The target was 3-hydroxyacyl-ACP dehydratase from Desulfovibrionaceae.

Target sequence: MLLVDILVASEQGAGRVETTLPGDGPAAGEGGTISPLVFVELLAQTYAAIRGWELAAAGLPIPGGYLVGVQRFVVQGRARGGEKLVVDVETVGEFEGFYVVEGRISQGGDVVATGNIKLWIPPAAR

Starting nanobody, numbered sequentially along the chain: QVQLVESGGGLVQPGRSLRLSCAASGYTISPYRMAWYRQAPGKQRELVASISITGSTNYADSVKGRFTISRDNGKNTVYLQMNSLKPEDTAVYYCNVVRGNYWGQGTQVTVSS

In silico complex, binder last:
Amino acid sequence: MLLVDILVASEQGAGRVETTLPGDGPAAGEGGTISPLVFVELLAQTYAAIRGWELAAAGLPIPGGYLVGVQRFVVQGRARGGEKLVVDVETVGEFEGFYVVEGRISQGGDVVATGNIKLWIPPAAR
Amino acid sequence: QVQLVESGGGLVQPGRSLRLSCAASGYTISPYRMAWYRQAPGKQRELVASISITGSTNYADSVKGRFTISRDNGKNTVYLQMNSLKPEDTAVYYCNVVRGNYWGQGTQVTVSS
């Protein structure tokens, strides 16, 4: 399920996406909110969009990637469906195809969730 | 045309406080780690404080407990609250976007009787 709408900023493995998810769709929780179960995937898709944009701008192939870990993920608030979410990500570690990415989701200036995800993006042997 | 503009420096007596601001334009700082550095005459530029996109902070030992870095992504601005200033804090203070390699012009802080 594609969760991201608009790439707002991207540089060197960091960036911002803006997106709006319906309060009655597959990402919905109770009472028109967005399910917290979606937030990790939202961070992963945001990073994939950032990385894909950077690679495409460089004329390089866009590899697939795998979410292989979650660390220190904290839900700090509720997100309303139908209202804009802001997703910020930053690469904070890289080793032989593994990437550690710090992420933050906010809405209306309020932090909704933060955490780190780990991705495996296979090196050019594909 | 990325600009980082530091402000809030000045001449103050020891024990006093200053609050530095770094306003960014042409660049959205929210997805980036931000930092304050300082450079005293004849010395290398040194890290003072940094703040991650999630609000995690780091401080040089020499300022820990006295200085506080913060950010306001809505205003695209980073702050450095400097309390209990000492003469050894005298330096030009620079704001930095760590991964973007963008620097401000600096603001002078002088702590002297």

All structures here were computed, so every effect on binding is a prediction rather than a measurement.

## Design 1: p.Pro31Phe

Pro31, in the binder's CDR1 loop, rested against target Gly15 and Asp88. Replacing it with phenylalanine gave a predicted loss, and the starting sequence remained the working design. The variant could not be placed reliably on the target, so there were no contacts to explain the result.

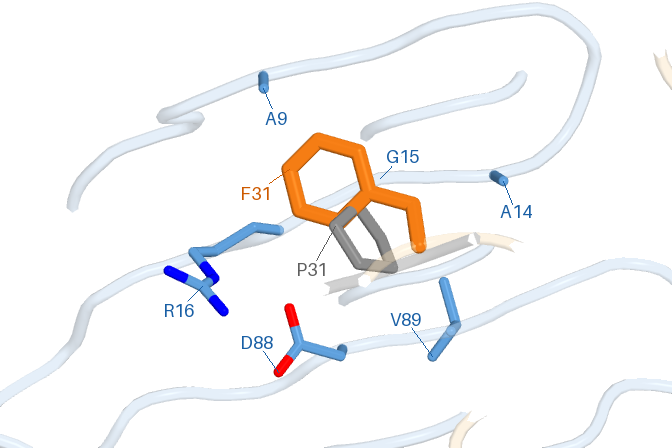
Binder p.Pro31Phe near target Gly15 and Asp88, with the old side chain in gray, the new one in orange and target residues in blue. In every panel, a dashed line is a polar contact in that particular model; the text follows the consensus of the predictions, so the two can differ.

## Design 2: p.Tyr27Phe + p.Ile53Glu

Binder Tyr27 in CDR1 hydrogen-bonded to target Glu11. Ile53 in CDR2 lay against target Asp88, Val89, Glu90 and Glu102, with a backbone hydrogen bond to Arg104. The double mutant was predicted to bind more weakly and was dropped.

No dependable binding arrangement emerged. Phenylalanine lacks tyrosine's hydroxyl, and glutamate would bring a negative charge among acidic residues, so either mutation could have been responsible.

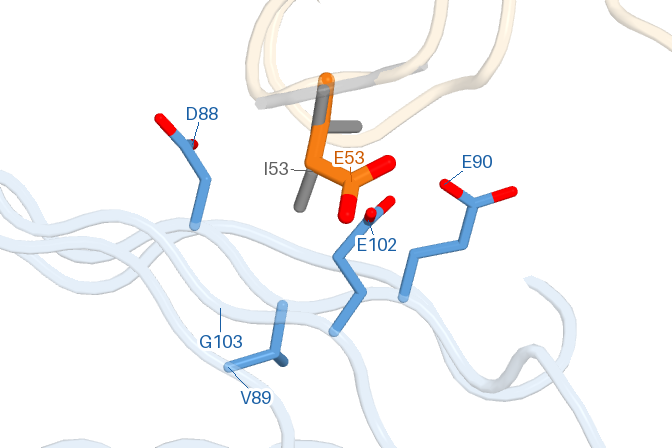
Binder p.Ile53Glu, laid onto the earlier design's pose, with target Asp88, Glu90 and Glu102.

## Design 3: p.Tyr32Arg + p.Gly100Val

In CDR1, binder Tyr32 leaned on target Glu11 and Ala14, while Gly100 in CDR3 only grazed target Glu11 and Gln12. The predicted effect was positive, and both mutations entered the working design.

Arg32 kept the Ala14 contact, formed salt bridges with target Glu11 and Glu90, and hydrogen-bonded to the Glu11 backbone. Val100 still made little contact. Binder Arg33 gained a backbone hydrogen bond to Glu90, while binder Pro31, Thr54 and Arg99 lost their links to target Asp88, Glu102 and Gln12, respectively. A positive charge between glutamates on two target strands was a plausible source of the gain, although the paired mutations could not be credited separately.

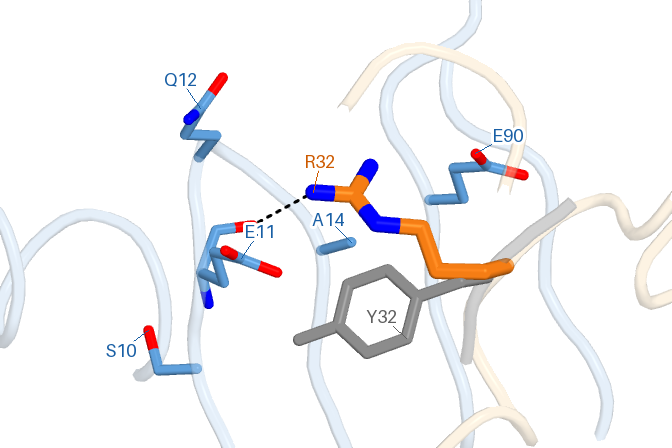
Binder p.Tyr32Arg with target Glu11, Ala14 and Glu90.

## Design 4: p.Ser52Met

Ser52, in the binder's CDR2, was only just in contact with target Glu102. Methionine here produced a large predicted loss, so serine stayed. The modelled complex was too uncertain to read, but a long, nonpolar side chain may have fitted poorly beside that carboxylate.

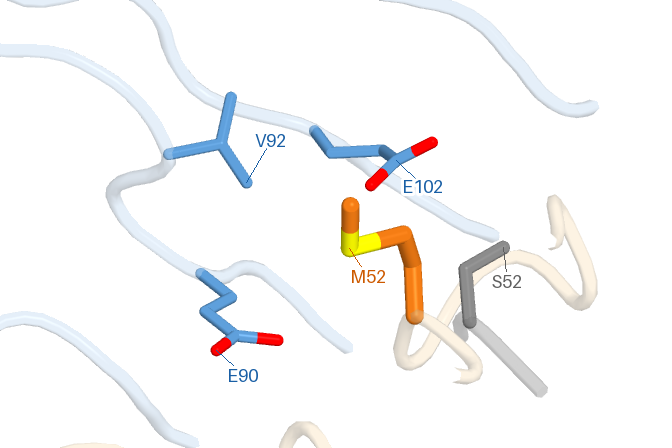
Binder p.Ser52Met with target Glu90, Val92 and Glu102.

## Design 5: p.Pro31Phe

The first mutation returned, now alongside Arg32 and Val100, with binder Pro31 touching target Ala14 and Gly15. This design was predicted to bind more tightly and became the working design.

Phe31 spread across target Ala9, Ala14, Gly15 and Asp88, while binder Arg32 lost its contact with Ala14. The small alanines and glycine probably left a shallow surface that a flat ring could cover. Since the same mutation had been unfavorable in design 1, its value apparently depended on Arg32, Val100 or both.

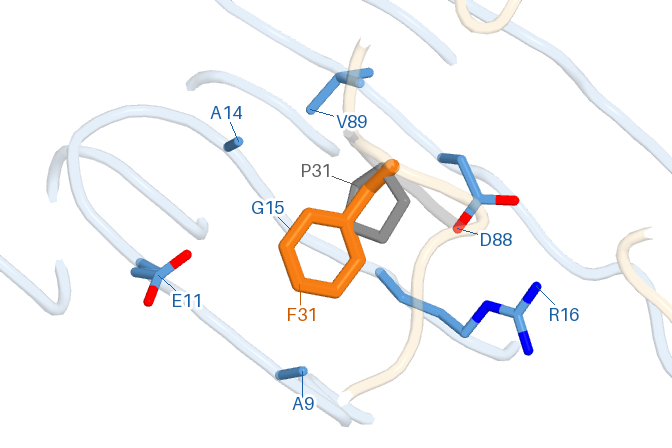
Binder p.Pro31Phe with target Ala9, Ala14, Gly15 and Asp88.

## Design 6: p.Arg33Thr + p.Ile53Phe

Binder Arg33 in CDR1 made a backbone hydrogen bond to target Glu90, and binder Ile53 sat against target Asp88, Val89, Glu90, Glu102 and Gly103. The predicted effect was strongly negative, and neither mutation was kept.

The variant had no convincing position on the target. Phenylalanine may have been too bulky for the isoleucine's space, and threonine removed a positive charge near an acidic surface, but their effects could not be separated.

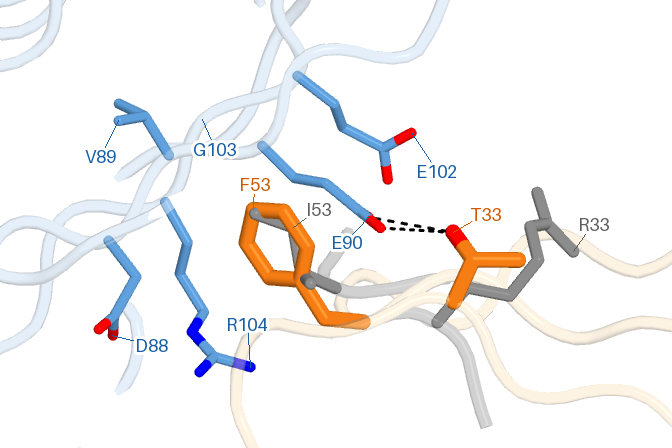
Binder p.Arg33Thr + p.Ile53Phe with target Asp88, Glu90, Glu102 and Arg104.

## Design 7: p.Arg32Pro + p.Ser52Leu

Binder Arg32 bridged target Glu11 and Glu90, and binder Ser52 by now hydrogen-bonded to target Glu102. Changing both led to a large predicted loss, leaving the working design as it was.

The binding geometry was unresolved. Neither new side chain could make those polar interactions, and proline also restricts the backbone, so either mutation might have done the damage.

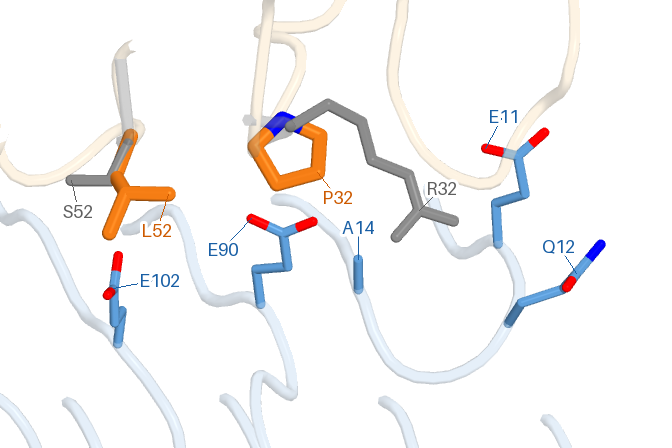
Binder p.Arg32Pro + p.Ser52Leu, laid onto the earlier design's pose, with target Glu11, Glu90 and Glu102.

## Design 8: p.Arg32His

Here binder Arg32, with its salt bridges and its hydrogen bond to the target Glu11 backbone, was changed alone. The variant was predicted to bind much more weakly and was set aside.

His32 merely brushed target Glu11, Ala14 and Glu90. Shorter than arginine and mostly uncharged at neutral pH, it probably could not span the glutamates. New contacts elsewhere, including a salt bridge from binder Arg33 to target Glu102, did not compensate.

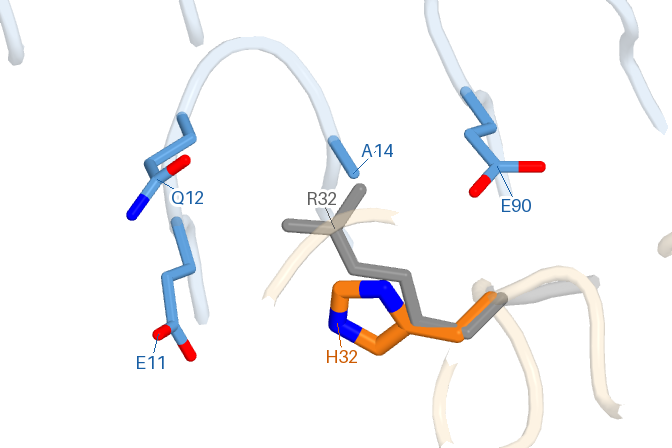
Binder p.Arg32His with target Glu11, Ala14 and Glu90.

## Design 9: p.Arg32Phe

Phenylalanine next took the place of binder Arg32 between target Glu11 and Glu90. A large predicted loss followed, and arginine was retained. No trustworthy complex was obtained, but together with the histidine result, this suggested that a ring could not substitute for arginine's charge and reach.

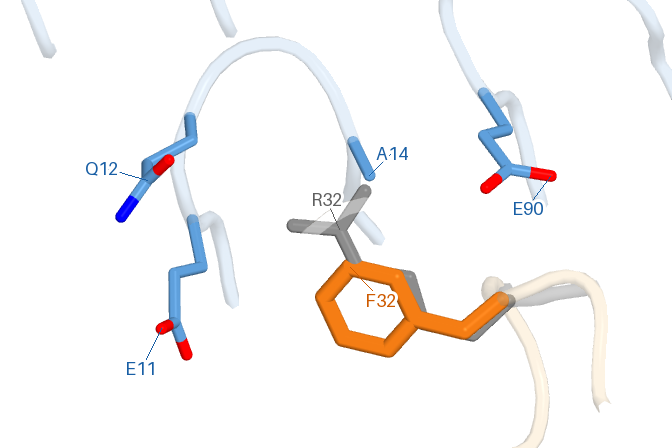
Binder p.Arg32Phe with target Glu11, Gln12, Ala14 and Glu90.

## Design 10: p.Phe31Pro + p.Val100Pro

Binder Phe31 covered target Ala9, Ala14, Gly15 and Asp88, whereas binder Val100 skimmed target Glu11 and Gln12. With proline at both positions, the predicted effect was strongly negative, and the pair was discarded.

Pro31 retained only Asp88, and Pro100 settled against Glu11. The salt bridge from binder Arg32 to target Glu90 disappeared, as did a hydrogen bond from binder Tyr102 to Glu11. Losing the ring, stiffening CDR3 or both may have disturbed these neighbors.

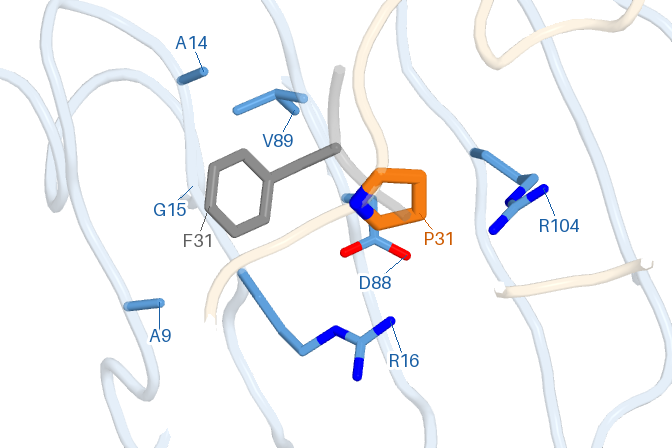
Binder p.Phe31Pro with target Ala9, Ala14, Gly15 and Asp88.

## Design 11: p.Phe31Trp

This mutation enlarged the binder ring lying over target Ala9, Ala14, Gly15 and Asp88. Predicted binding was essentially unchanged, and the working design kept Phe31.

Trp31 preserved those contacts and also reached target Arg16. Binder Thr54 regained its hydrogen bond to target Glu102, but binder Ser30 and Tyr102 lost theirs to target Asp88 and Glu11. The patch seemed to accept a larger ring, with gains and losses roughly cancelling.

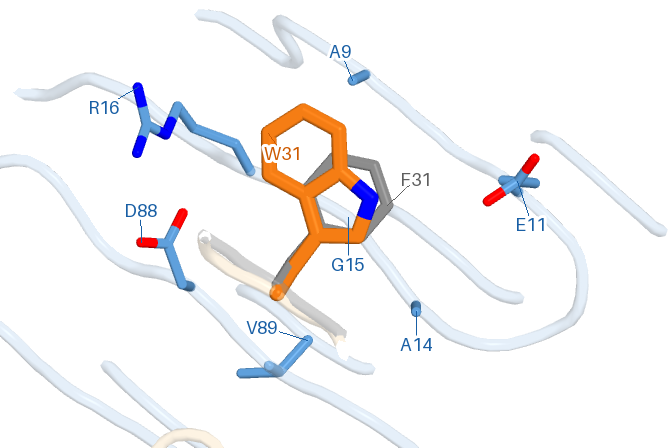
Binder p.Phe31Trp with target Ala9, Ala14, Gly15, Arg16 and Asp88.

## Design 12: p.Phe31Leu + p.Ile53Val

Two binder side chains became smaller: Phe31, over the target patch around Gly15, and Ile53, against the target strands carrying Glu90 and Glu102. The design was predicted to bind far more weakly and was not carried forward.

Its placement on the target was uncertain. Both residues remained hydrophobic, but either could have filled its site less well.

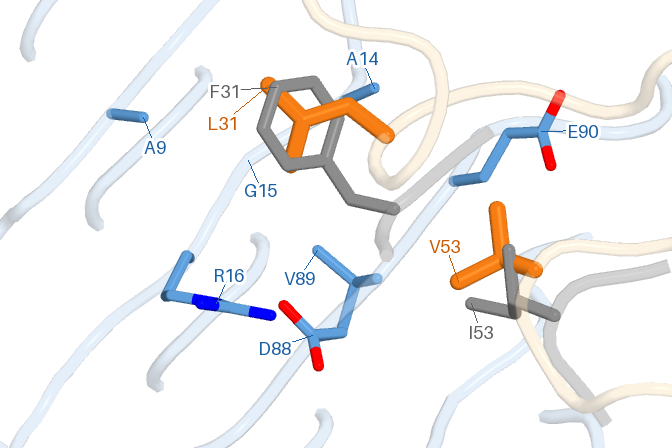
Binder p.Phe31Leu + p.Ile53Val with target Ala9, Gly15, Asp88 and Glu90.

## Design 13: p.Phe31Leu

Leucine again replaced binder Phe31 over target Ala9, Ala14, Gly15 and Asp88, this time with binder Ile53 intact. The result was a large predicted loss, so Phe31 stayed.

There was no reliable model of the contacts, but branched leucine probably matched this surface less well than a flat ring. This mutation alone could account for design 12, leaving the effect of Val53 unknown.

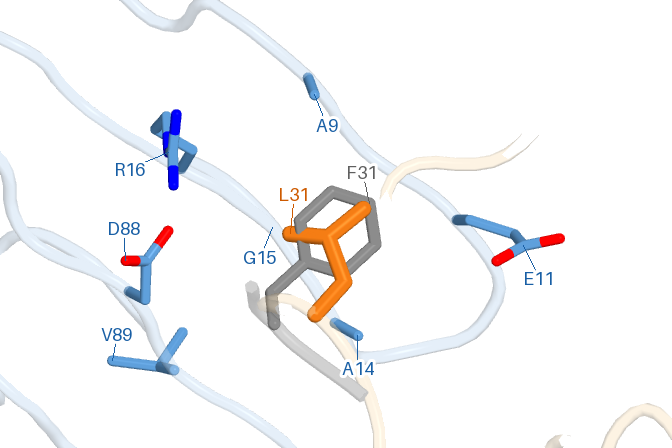
Binder p.Phe31Leu with target Ala9, Ala14, Gly15 and Asp88.

## Design 14: p.Tyr102Val

Tyr102, in the binder's CDR3, hydrogen-bonded to target Glu11. The predicted effect of valine was negative, and tyrosine was kept.

Val102 had no consistent contact with the target, although binder Arg99 gained a hydrogen bond to the backbone of target Thr91. The likely cost was the missing bond to Glu11, which a short, nonpolar side chain could not supply.

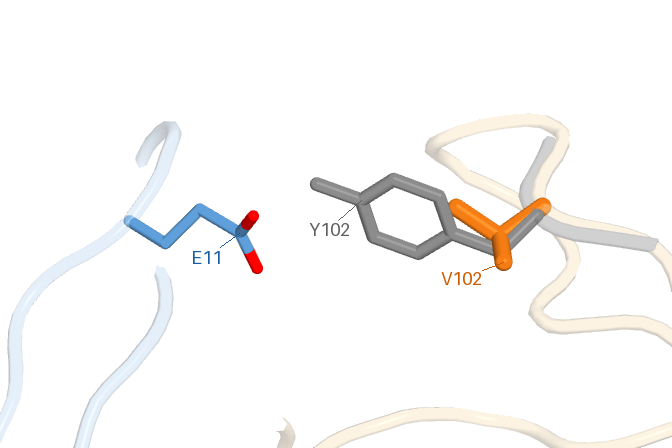
Binder p.Tyr102Val with target Glu11.

## Design 15: p.Phe31Pro + p.Arg32His

These mutations replaced both the binder ring over the target's alanines and the arginine linking target Glu11 and Glu90. The variant was predicted to bind more weakly, and the working design stood.

Pro31 touched only target Gly15 and Asp88, and His32 hardly engaged the glutamates. Binder Thr54 gained a hydrogen bond to target Glu102, and binder Arg99 gained contacts with target Gln12 and Thr91. The loss was milder than with His32 alone, another hint that binder positions 31 and 32 influenced each other.

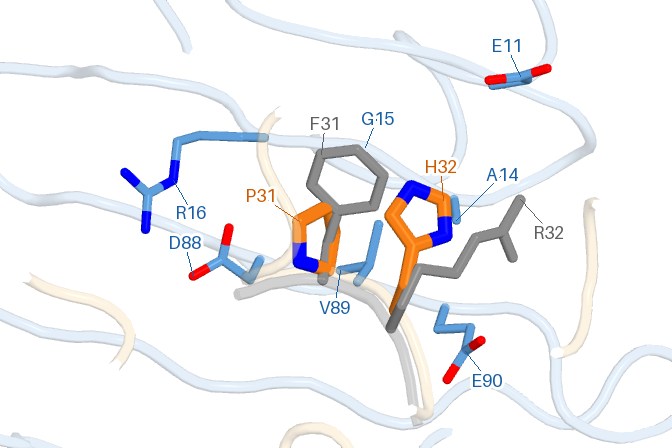
Binder p.Phe31Pro + p.Arg32His with target Glu11, Gly15, Asp88 and Glu90.

## Design 16: p.Thr28Ile

Binder Thr28 in CDR1 made only glancing contact with target Arg16. Isoleucine brought a predicted gain and joined the working design.

Ile28 rested against Arg16, with no other contact changes. Arginine has a hydrocarbon stretch below its charged tip, which may have offered a surface for the larger, nonpolar side chain.

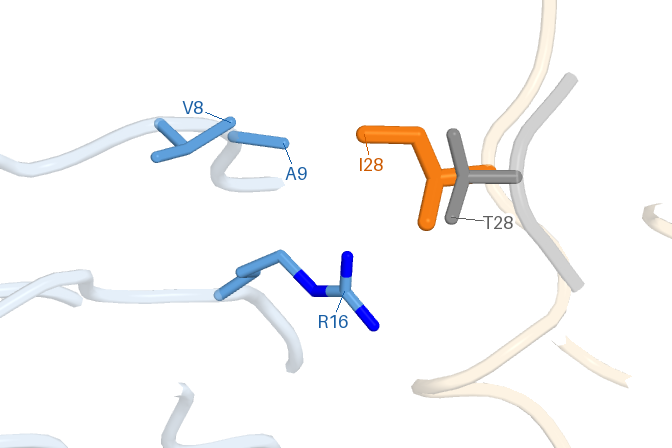
Binder p.Thr28Ile with target Val8, Ala9 and Arg16.

## Design 17: p.Val100Ile

In the updated working design, binder Val100 lay against target Glu11. Lengthening it to isoleucine gave a predicted loss, so valine remained. Ile100 touched the same glutamate, and the contacts did not explain the difference.

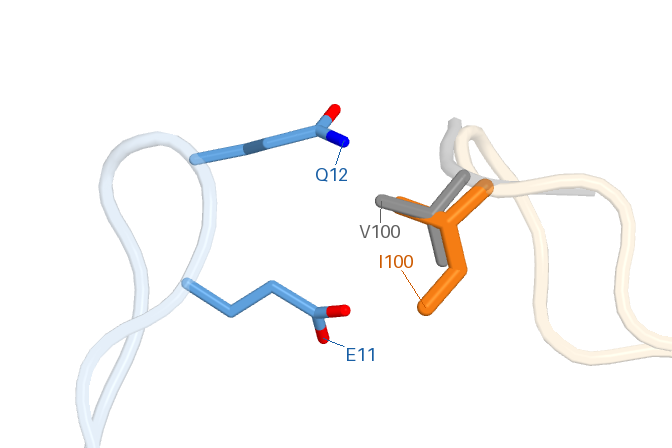
Binder p.Val100Ile with target Glu11 and Gln12.

## The resulting nanobody

Design 16 was the best overall. It carried p.Thr28Ile + p.Pro31Phe + p.Tyr32Arg + p.Gly100Val, had a confidently modelled interface, and was predicted to bind much more tightly than the starting nanobody.

Final sequence: QVQLVESGGGLVQPGRSLRLSCAASGYIISFRRMAWYRQAPGKQRELVASISITGSTNYADSVKGRFTISRDNGKNTVYLQMNSLKPEDTAVYYCNVVRVNYWGQGTQVTVSS

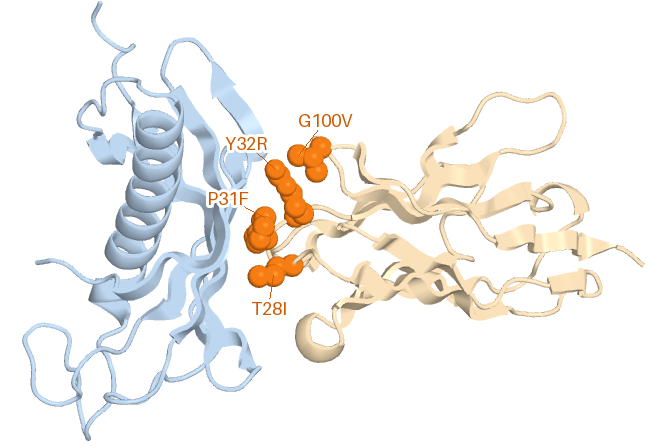
The whole final complex, with the target in pale blue, the binder in pale orange and side chains that differ from the start as orange spheres.

The predictions favored a binder that met the target's acidic strands with positive charge and hydrogen bonds while covering the small residues beside them. CDR1 carried much of this interface. Binder position 32 favored arginine, bridging target Glu11 and Glu90. With Arg32 and Val100 present, position 31 favored phenylalanine or tryptophan over target Ala9, Ala14 and Gly15, and isoleucine at position 28 added packing against target Arg16.

Around these, binder Tyr27 and Tyr102 hydrogen-bonded to target Glu11, binder Ser30 to target Arg16 and Asp88, and binder Ser52 to target Glu102. Binder Ile53 lay across the strands carrying target Glu90 and Glu102, though it was never mutated alone and its preferences remained uncertain.

In the binder, the predictions argued against histidine or phenylalanine at 32, leucine at 31, methionine in place of the small, polar Ser52, isoleucine in place of Val100, and valine in place of Tyr102.